# Fitting a helical minibinder to ribonuclease VapC

How do you cover a hydrophobic surface that is ringed with charges? This site on the bacterial ribonuclease VapC mixes tryptophan, leucine and proline with arginines, aspartates and exposed loop backbone. A binder must shield the nonpolar parts from water while leaving the polar groups either solvated or paired.

The target sequence is: MYLLDTNVVSETRLPQTGNRNVLSWLDSVSPASLYLSAVTEYELELGVLMKERKDGQSAARHRLWLEGVRDAFSGRILPILPETARLCASLNVPDGRPFAGALIAATALHHGLTVVTRNERNFAVPGLGVLSLFR

The starting design, a 74-residue minibinder, is: SARERAERHARSASRENRRESGSPVFDEIERLVPRLSQADAALLFVALVGGQINGEDDAAVAEQQLARVRRRLQ

Backbone model:
Amino acid sequence: MYLLDTNVVSETRLPQTGNRNVLSWLDSVSPASLYLSAVTEYELELGVLMKERKDGQSAARHRLWLEGVRDAFSGRILPILPETARLCASLNVPDGRPFAGALIAATALHHGLTVVTRNERNFAVPGLGVLSLFR
Amino acid sequence: SARERAERHARSASRENRRESGSPVFDEIERLVPRLSQADAALLFVALVGGQINGEDDAAVAEQQLARVRRRLQ
């Protein structure tokens, strides 16, 4: 079972021009095996809100796309819990990591999920399974 | 609801394509959507809307997605 990094989810917005390895892999697995972090929900919502401020008319399709993503992962968007936060803190000692990536890694460790990402270096964490599709 | 959104999108695009090219792909998608799981119907909708965001050809995206839908239903 897999936890998708935000940029992997975003690739679904590019059905014709997106990375073929990412899109072919997503087609090869059951959607029921795919999870998102609440961090990814935050990142996607932030992007749509920023676009709505700049150009509300063109943002309408981005909002519809995001609603579709939420429907596709209904019941499989994992929360940030106190246990997740404590694990995340431990991953940032002695050397810090970017906060969003650390939370995604901690979520995956807590639930025993493999992280699917384009940046495997951001997830070099003991005990964490990582699948990189961009190479 | 995601199934309903996918069905509405396919019907709207089917009318537009009939005027321009007469492509039956959207009619076939509309017929198959009720057989999909909620997740697969939502992912179909995501791809169709994503194609529109990027200015991709609606019929080309729909043909790609029809092939995907058929694999899911096997």

At the start, binder helix 3 lies across target Trp65, Gly68 and Ala72, while helix 4 runs past target Pro15, Gln16 and Asp27. None of these binders has been made or assayed, so every structure and outcome is a computed prediction.

## Round 1: Ser1Asp

What happens when the binder's first residue becomes acidic? Predicted affinity is far lower. Ser1 has no lasting contact with the target, yet the aspartate variant cannot be placed reliably on it. The contacts do not explain this, and serine stays.

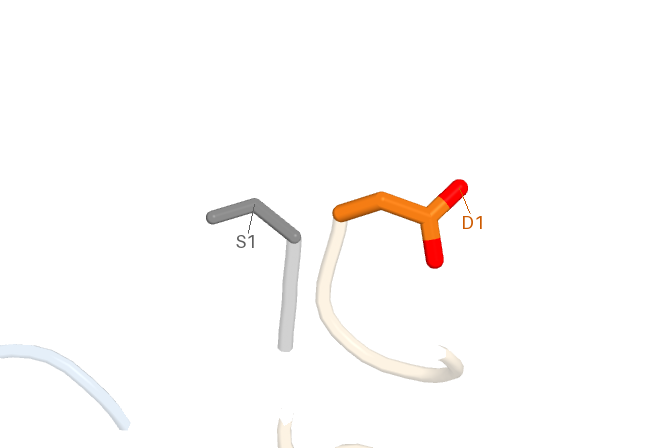
The Ser1Asp site, with the old side chain gray and the new one orange; target residues, blue in the close-ups, are too distant to appear here. Dashes in these pictures mark polar contacts in a single prediction; a bond that most other predictions lack is treated as absent in the text.

## Round 2: Ala13Leu

Does a larger hydrophobic side chain in helix 1 make a difference? Computed binding goes up, and Leu13 joins the best design so far. Neither alanine nor leucine keeps contact with the target here. Leucine might improve packing within the binder, but that is only an inference.

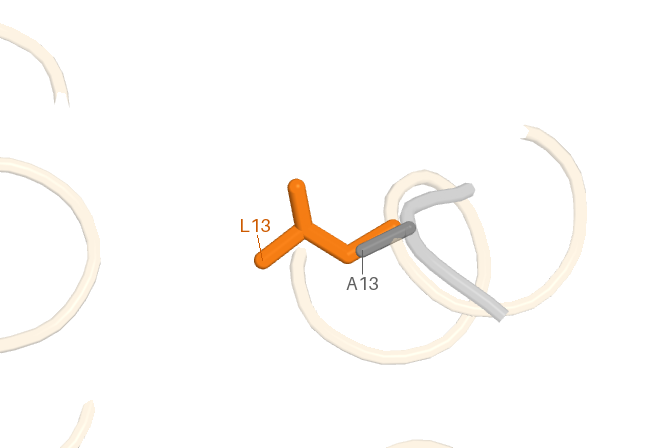
Binder edit Ala13Leu, with no target residue near enough to draw.

## Round 3: Ile53His

Can histidine stand in for an isoleucine of helix 3? The edit is predicted to weaken binding greatly. Ile53 rests against target Arg13, Arg61, His62 and Trp65, whereas the histidine variant finds no dependable binding position. A nonpolar branch probably suits the arginine stems and aromatic rings better than a polar ring does. Isoleucine is kept.

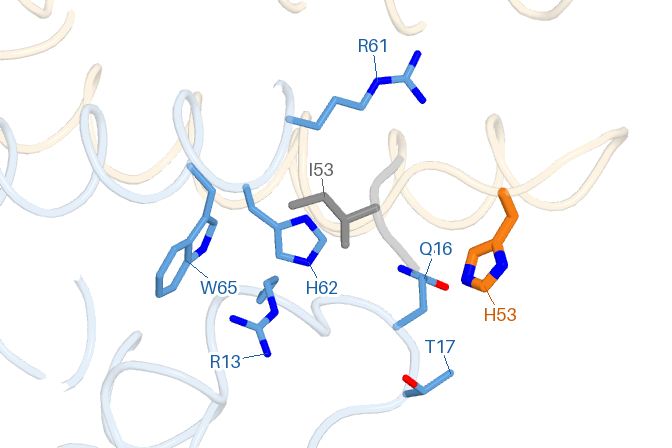
Ile53His, overlaid on the earlier pose, among target Arg13, Arg61, His62 and Trp65.

## Round 4: Ala60Met

Suppose an alanine of helix 4 grows into methionine: what follows? Predicted affinity is lower, so alanine remains. Both side chains only graze target Gln16. Meanwhile, binder Glu56 loses its packing against target Pro15 and its hydrogen bonds to Thr17, suggesting that the added bulk disturbs the neighboring loop without adding a useful contact.

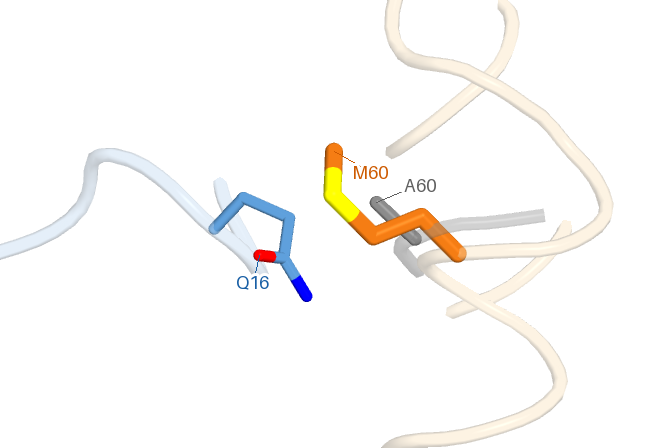
Ala60Met beside target Gln16.

## Round 5: Val61Leu

How much can one extra carbon matter? Computed binding goes down sharply. Val61 sits against target Pro15 and Gln16, and with leucine the arrangement of the complex becomes uncertain. Both residues are hydrophobic, so the likely issue is shape, with the compact valine fitting this loop better. The edit is dropped.

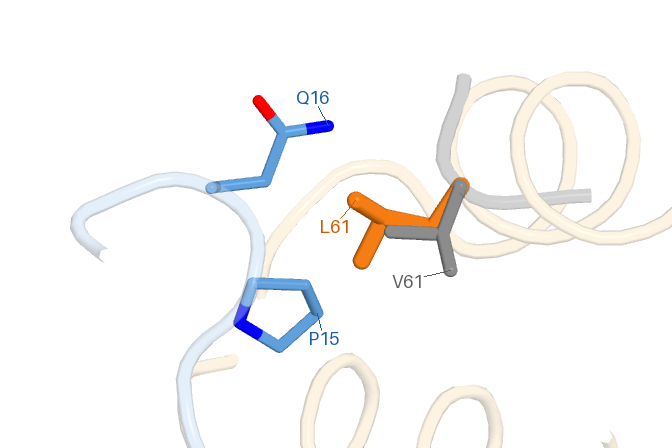
Val61Leu next to target Pro15 and Gln16.

## Round 6: Gln65Arg

What about arginine one turn further along helix 4? It is predicted to weaken binding severely. Gln65 only brushes target Pro15, and the arginine variant has no trustworthy placement. So slight a contact explains little, though the extra length or charge may be hard to accommodate. Glutamine stays.

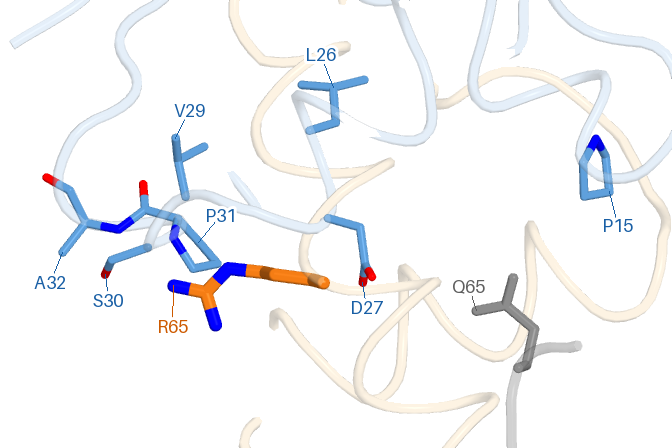
Gln65Arg, overlaid on the earlier pose, near target Pro15, Leu26, Asp27 and Pro31.

## Round 7: Arg72Lys

Are arginine and lysine interchangeable near the end of helix 4? Predicted affinity is about the same. Arg72 hydrogen-bonds to the backbone of target Asp27 and Val29 and leans on Pro31, while lysine keeps only the bond to Val29. The other contacts appear dispensable, but with no gain, arginine is retained.

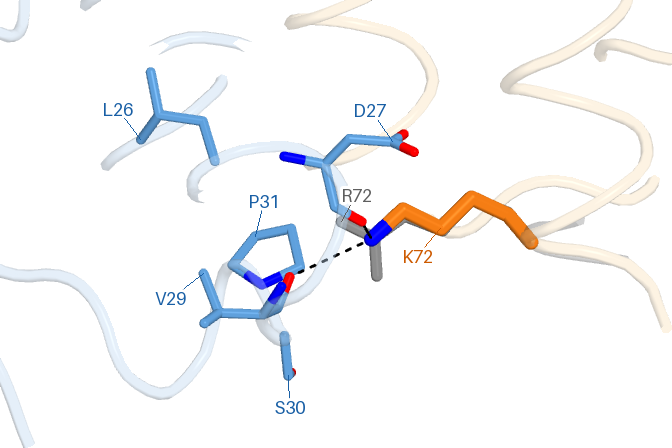
Arg72Lys alongside target Asp27, Val29 and Pro31.

## Round 8: Phe45Val

What if a phenylalanine of helix 3 shrinks to valine? Computed binding hardly moves. Phe45 covers target Leu64 and Gly68, and valine holds on to neither. Binder Val49 picks up contact with Leu64, however, which may compensate. The best design so far keeps phenylalanine.

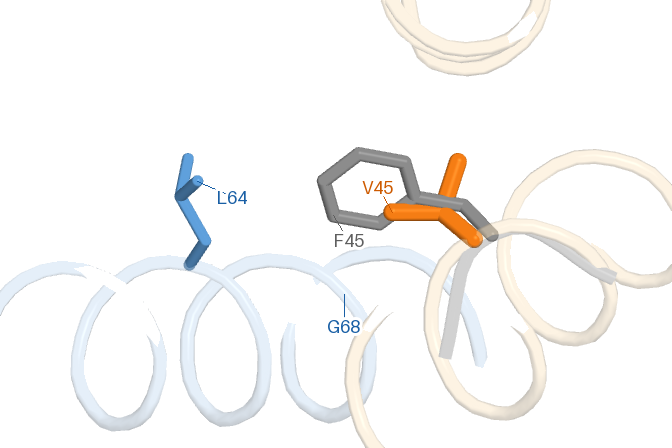
Phe45Val opposite target Leu64 and Gly68.

## Round 9: Ala42Ser and Glu56Arg

How does the design respond to a hydroxyl in helix 3 together with a charge reversal in the following loop? Predicted affinity is much lower, and neither edit is kept. Beforehand, Ala42 nestles against target Asp71 and Ala72, while Glu56 touches Pro15 and Gln16 and hydrogen-bonds to Thr17 and the loop backbone. Afterward, no convincing complex emerges. Serine might be too polar for its spot, or arginine unable to accept those hydrogen bonds, but the pair cannot tell us which edit is responsible.

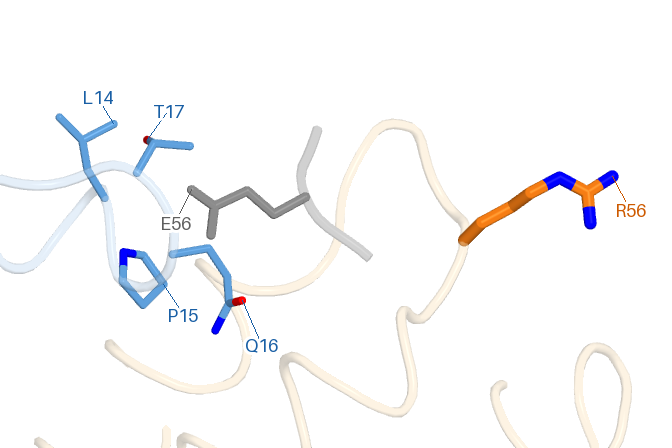
Glu56Arg, overlaid on the earlier pose, by target Pro15, Gln16 and Thr17.

## Round 10: Glu7Gln and Glu56Asp

And if that loop acid is shortened while one in helix 1 is neutralized? The pair is predicted to strengthen binding, and both edits carry forward. Position 7 has no stable target contact either way. Asp56 still lies against target Gln16 but gives up glutamate's hydrogen bonds and its contact with Pro15, which binder Gln64 now packs against. Those hydrogen bonds evidently are not essential, although neither edit can take the credit alone.

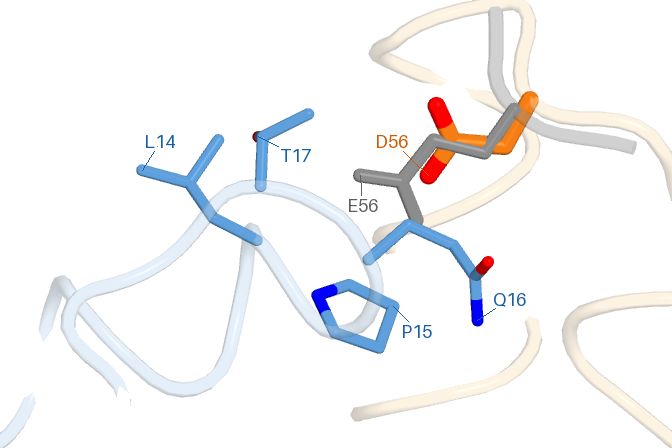
Glu56Asp facing target Leu14, Pro15, Gln16 and Thr17.

## Round 11: Ser1Asp

What does aspartate at the first position do in the updated design? Predicted affinity is essentially unchanged, and serine stays. Neither residue engages the target, though binder Ala2 loses touch with target Asp71. The contrast with round 1 suggests that an edit's computed effect can depend on the rest of the sequence.

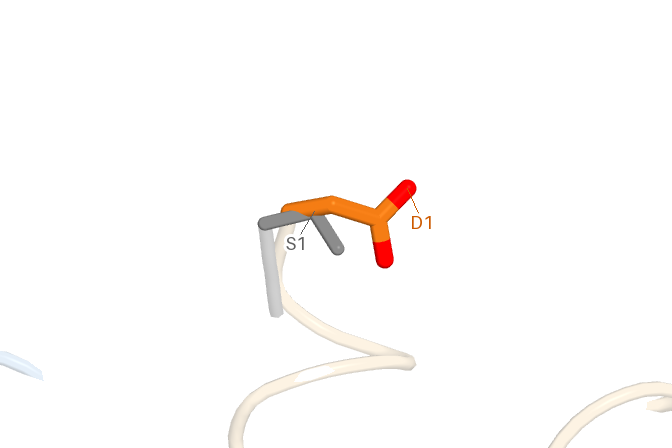
Ser1Asp, with no target residue within drawing range.

## Round 12: Asn17Leu

What comes of trading a polar asparagine in helix 1 for leucine? Predicted affinity is higher, making this the best design so far. Position 17 has no persistent target contact before or after. Elsewhere, binder Gln38 gains a hydrogen bond to the backbone of target Asp71, while binder Ala2 leaves that residue. Salt bridges from binder Arg5 to target Glu67 and from binder Arg68 to target Asp27 also disappear. Leucine favors helices more than asparagine does, so the benefit may come through the binder's own fold.

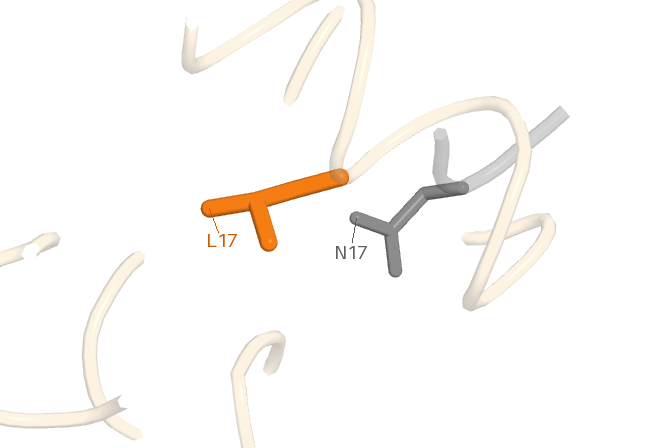
Asn17Leu, with the old binder overlaid on the new pose and no target residue close enough to show.

## Round 13: Arg68Glu

Does the sign of the charge matter at this position in helix 4? Computed binding goes down steeply, so arginine remains. Both side chains lie against target Asp27, but glutamate brings a negative charge up to it, and binder Arg71 loses its salt bridge to that aspartate. Repulsion, together with the lost bridge, is the likely cause.

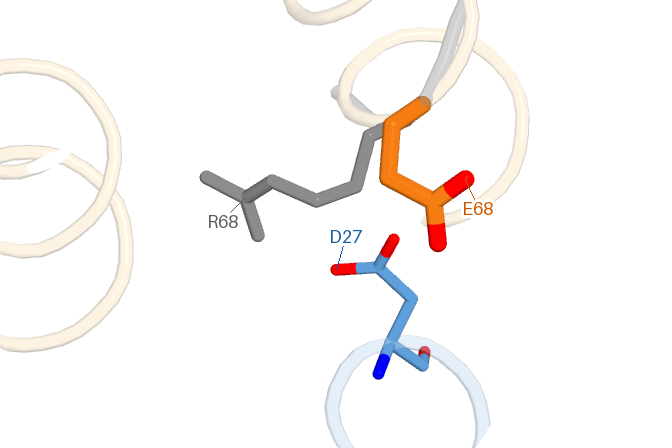
Arg68Glu beside target Asp27.

## Round 14: Asn54Asp

What happens when an amide at the end of helix 3 becomes an acid? Predicted binding holds level. Both residues contact target Leu14 and hydrogen-bond to Thr17, so their shared shape seems to matter more than charge. Asparagine is kept.

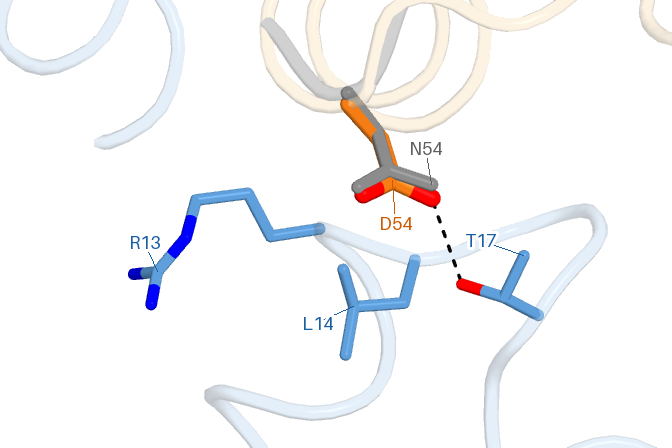
Asn54Asp near target Arg13, Leu14 and Thr17.

## Round 15: Ala39Leu and Arg72Met

How do two hydrophobic replacements fare, one in helix 3 and one in helix 4? Together they are predicted to weaken binding greatly, and both are discarded. Leu39 keeps alanine's contact with target Pro31 and adds Ala72. Met72 loses arginine's contact with Pro31 and its hydrogen bond to the Val29 backbone. Since lysine keeps that bond and is tolerated, a missing donor is a plausible cause, but crowding by leucine cannot be excluded.

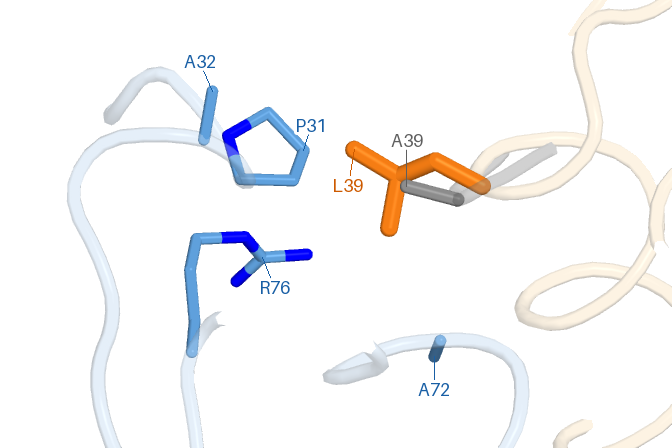
Ala39Leu among target Pro31, Ala32, Ala72 and Arg76.

## Round 16: Gln38His

What does histidine bring in place of this glutamine in helix 3? Predicted affinity is lower, and glutamine stays. Histidine preserves the hydrogen bond to the backbone of target Asp71, bonds to its side chain and packs against it, while binder Ile53 regains target Trp65. These gains do not explain the decline: a richer set of contacts need not mean stronger predicted binding.

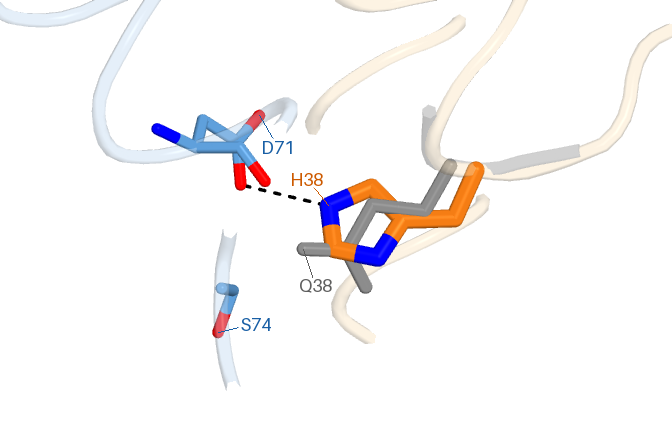
Gln38His next to target Asp71 and Ser74.

## Round 17: Val49Trp

What if a valine of helix 3 becomes tryptophan? Computed binding goes down by a wide margin. Val49 fits against target Arg61 and Trp65, whereas the tryptophan variant cannot be positioned with any certainty. The double ring is probably too large for this space, and valine is retained.

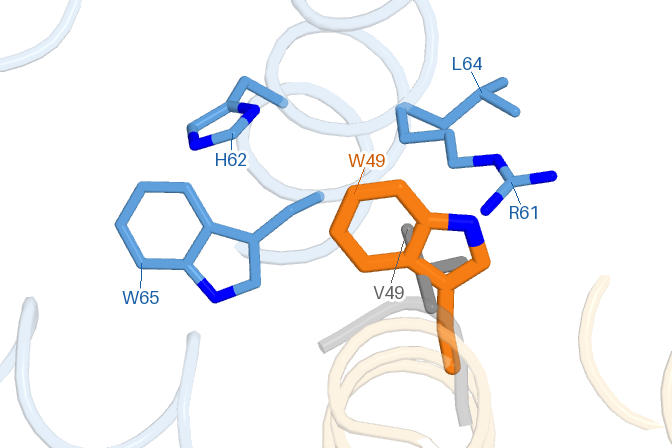
Val49Trp by target Arg61, His62, Leu64 and Trp65.

## The design with Glu7Gln, Ala13Leu, Asn17Leu and Glu56Asp

The best design overall comes from round 12, and its predicted affinity is far higher than that of the start, with a confidently modelled interface.

Its sequence is: SARERAQRHARSLSRELRRESGSPVFDEIERLVPRLSQADAALLFVALVGGQINGDDDAAVAEQQLARVRRRLQ

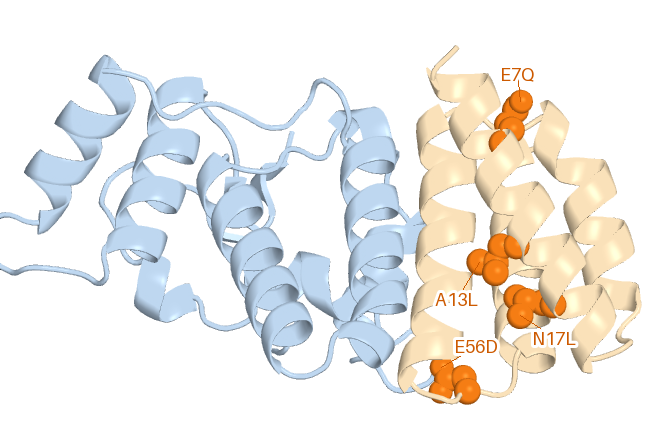
The whole final complex, with the target pale blue, the binder pale orange and the side chains that differ from the start as orange spheres.

So what does this target want from a binder? The predictions favor a closely fitted nonpolar face on helix 3. Binder Ala39, Ala42 and Leu43 cover the patch formed by target Pro31, Asp71 and Ala72, while Val46, Val49 and Ile53 meet the surface around target Trp65 and Arg61. Modest aliphatic side chains are favored over tryptophan at 49 and histidine at 53, although position 45 accepts either phenylalanine or valine.

Along the target loop from Leu14 to Thr17, the favored design has a compact valine at 61, a small residue at 60, asparagine or aspartate at 54 and a hydrogen-bonding Gln64. Asp56 is supported only in company with Gln7. Near target Asp27, the predictions favor keeping binder Arg68 and Arg71, and avoiding glutamate at 68 or arginine at 65. Arginine or lysine at 72 can reach the backbone of target Val29, and glutamine is preferred to histidine at 38, beside target Asp71.

Away from the interface, the predictions favor leucine at binder positions 13 and 17, perhaps because it steadies the fold that holds the binding face in place.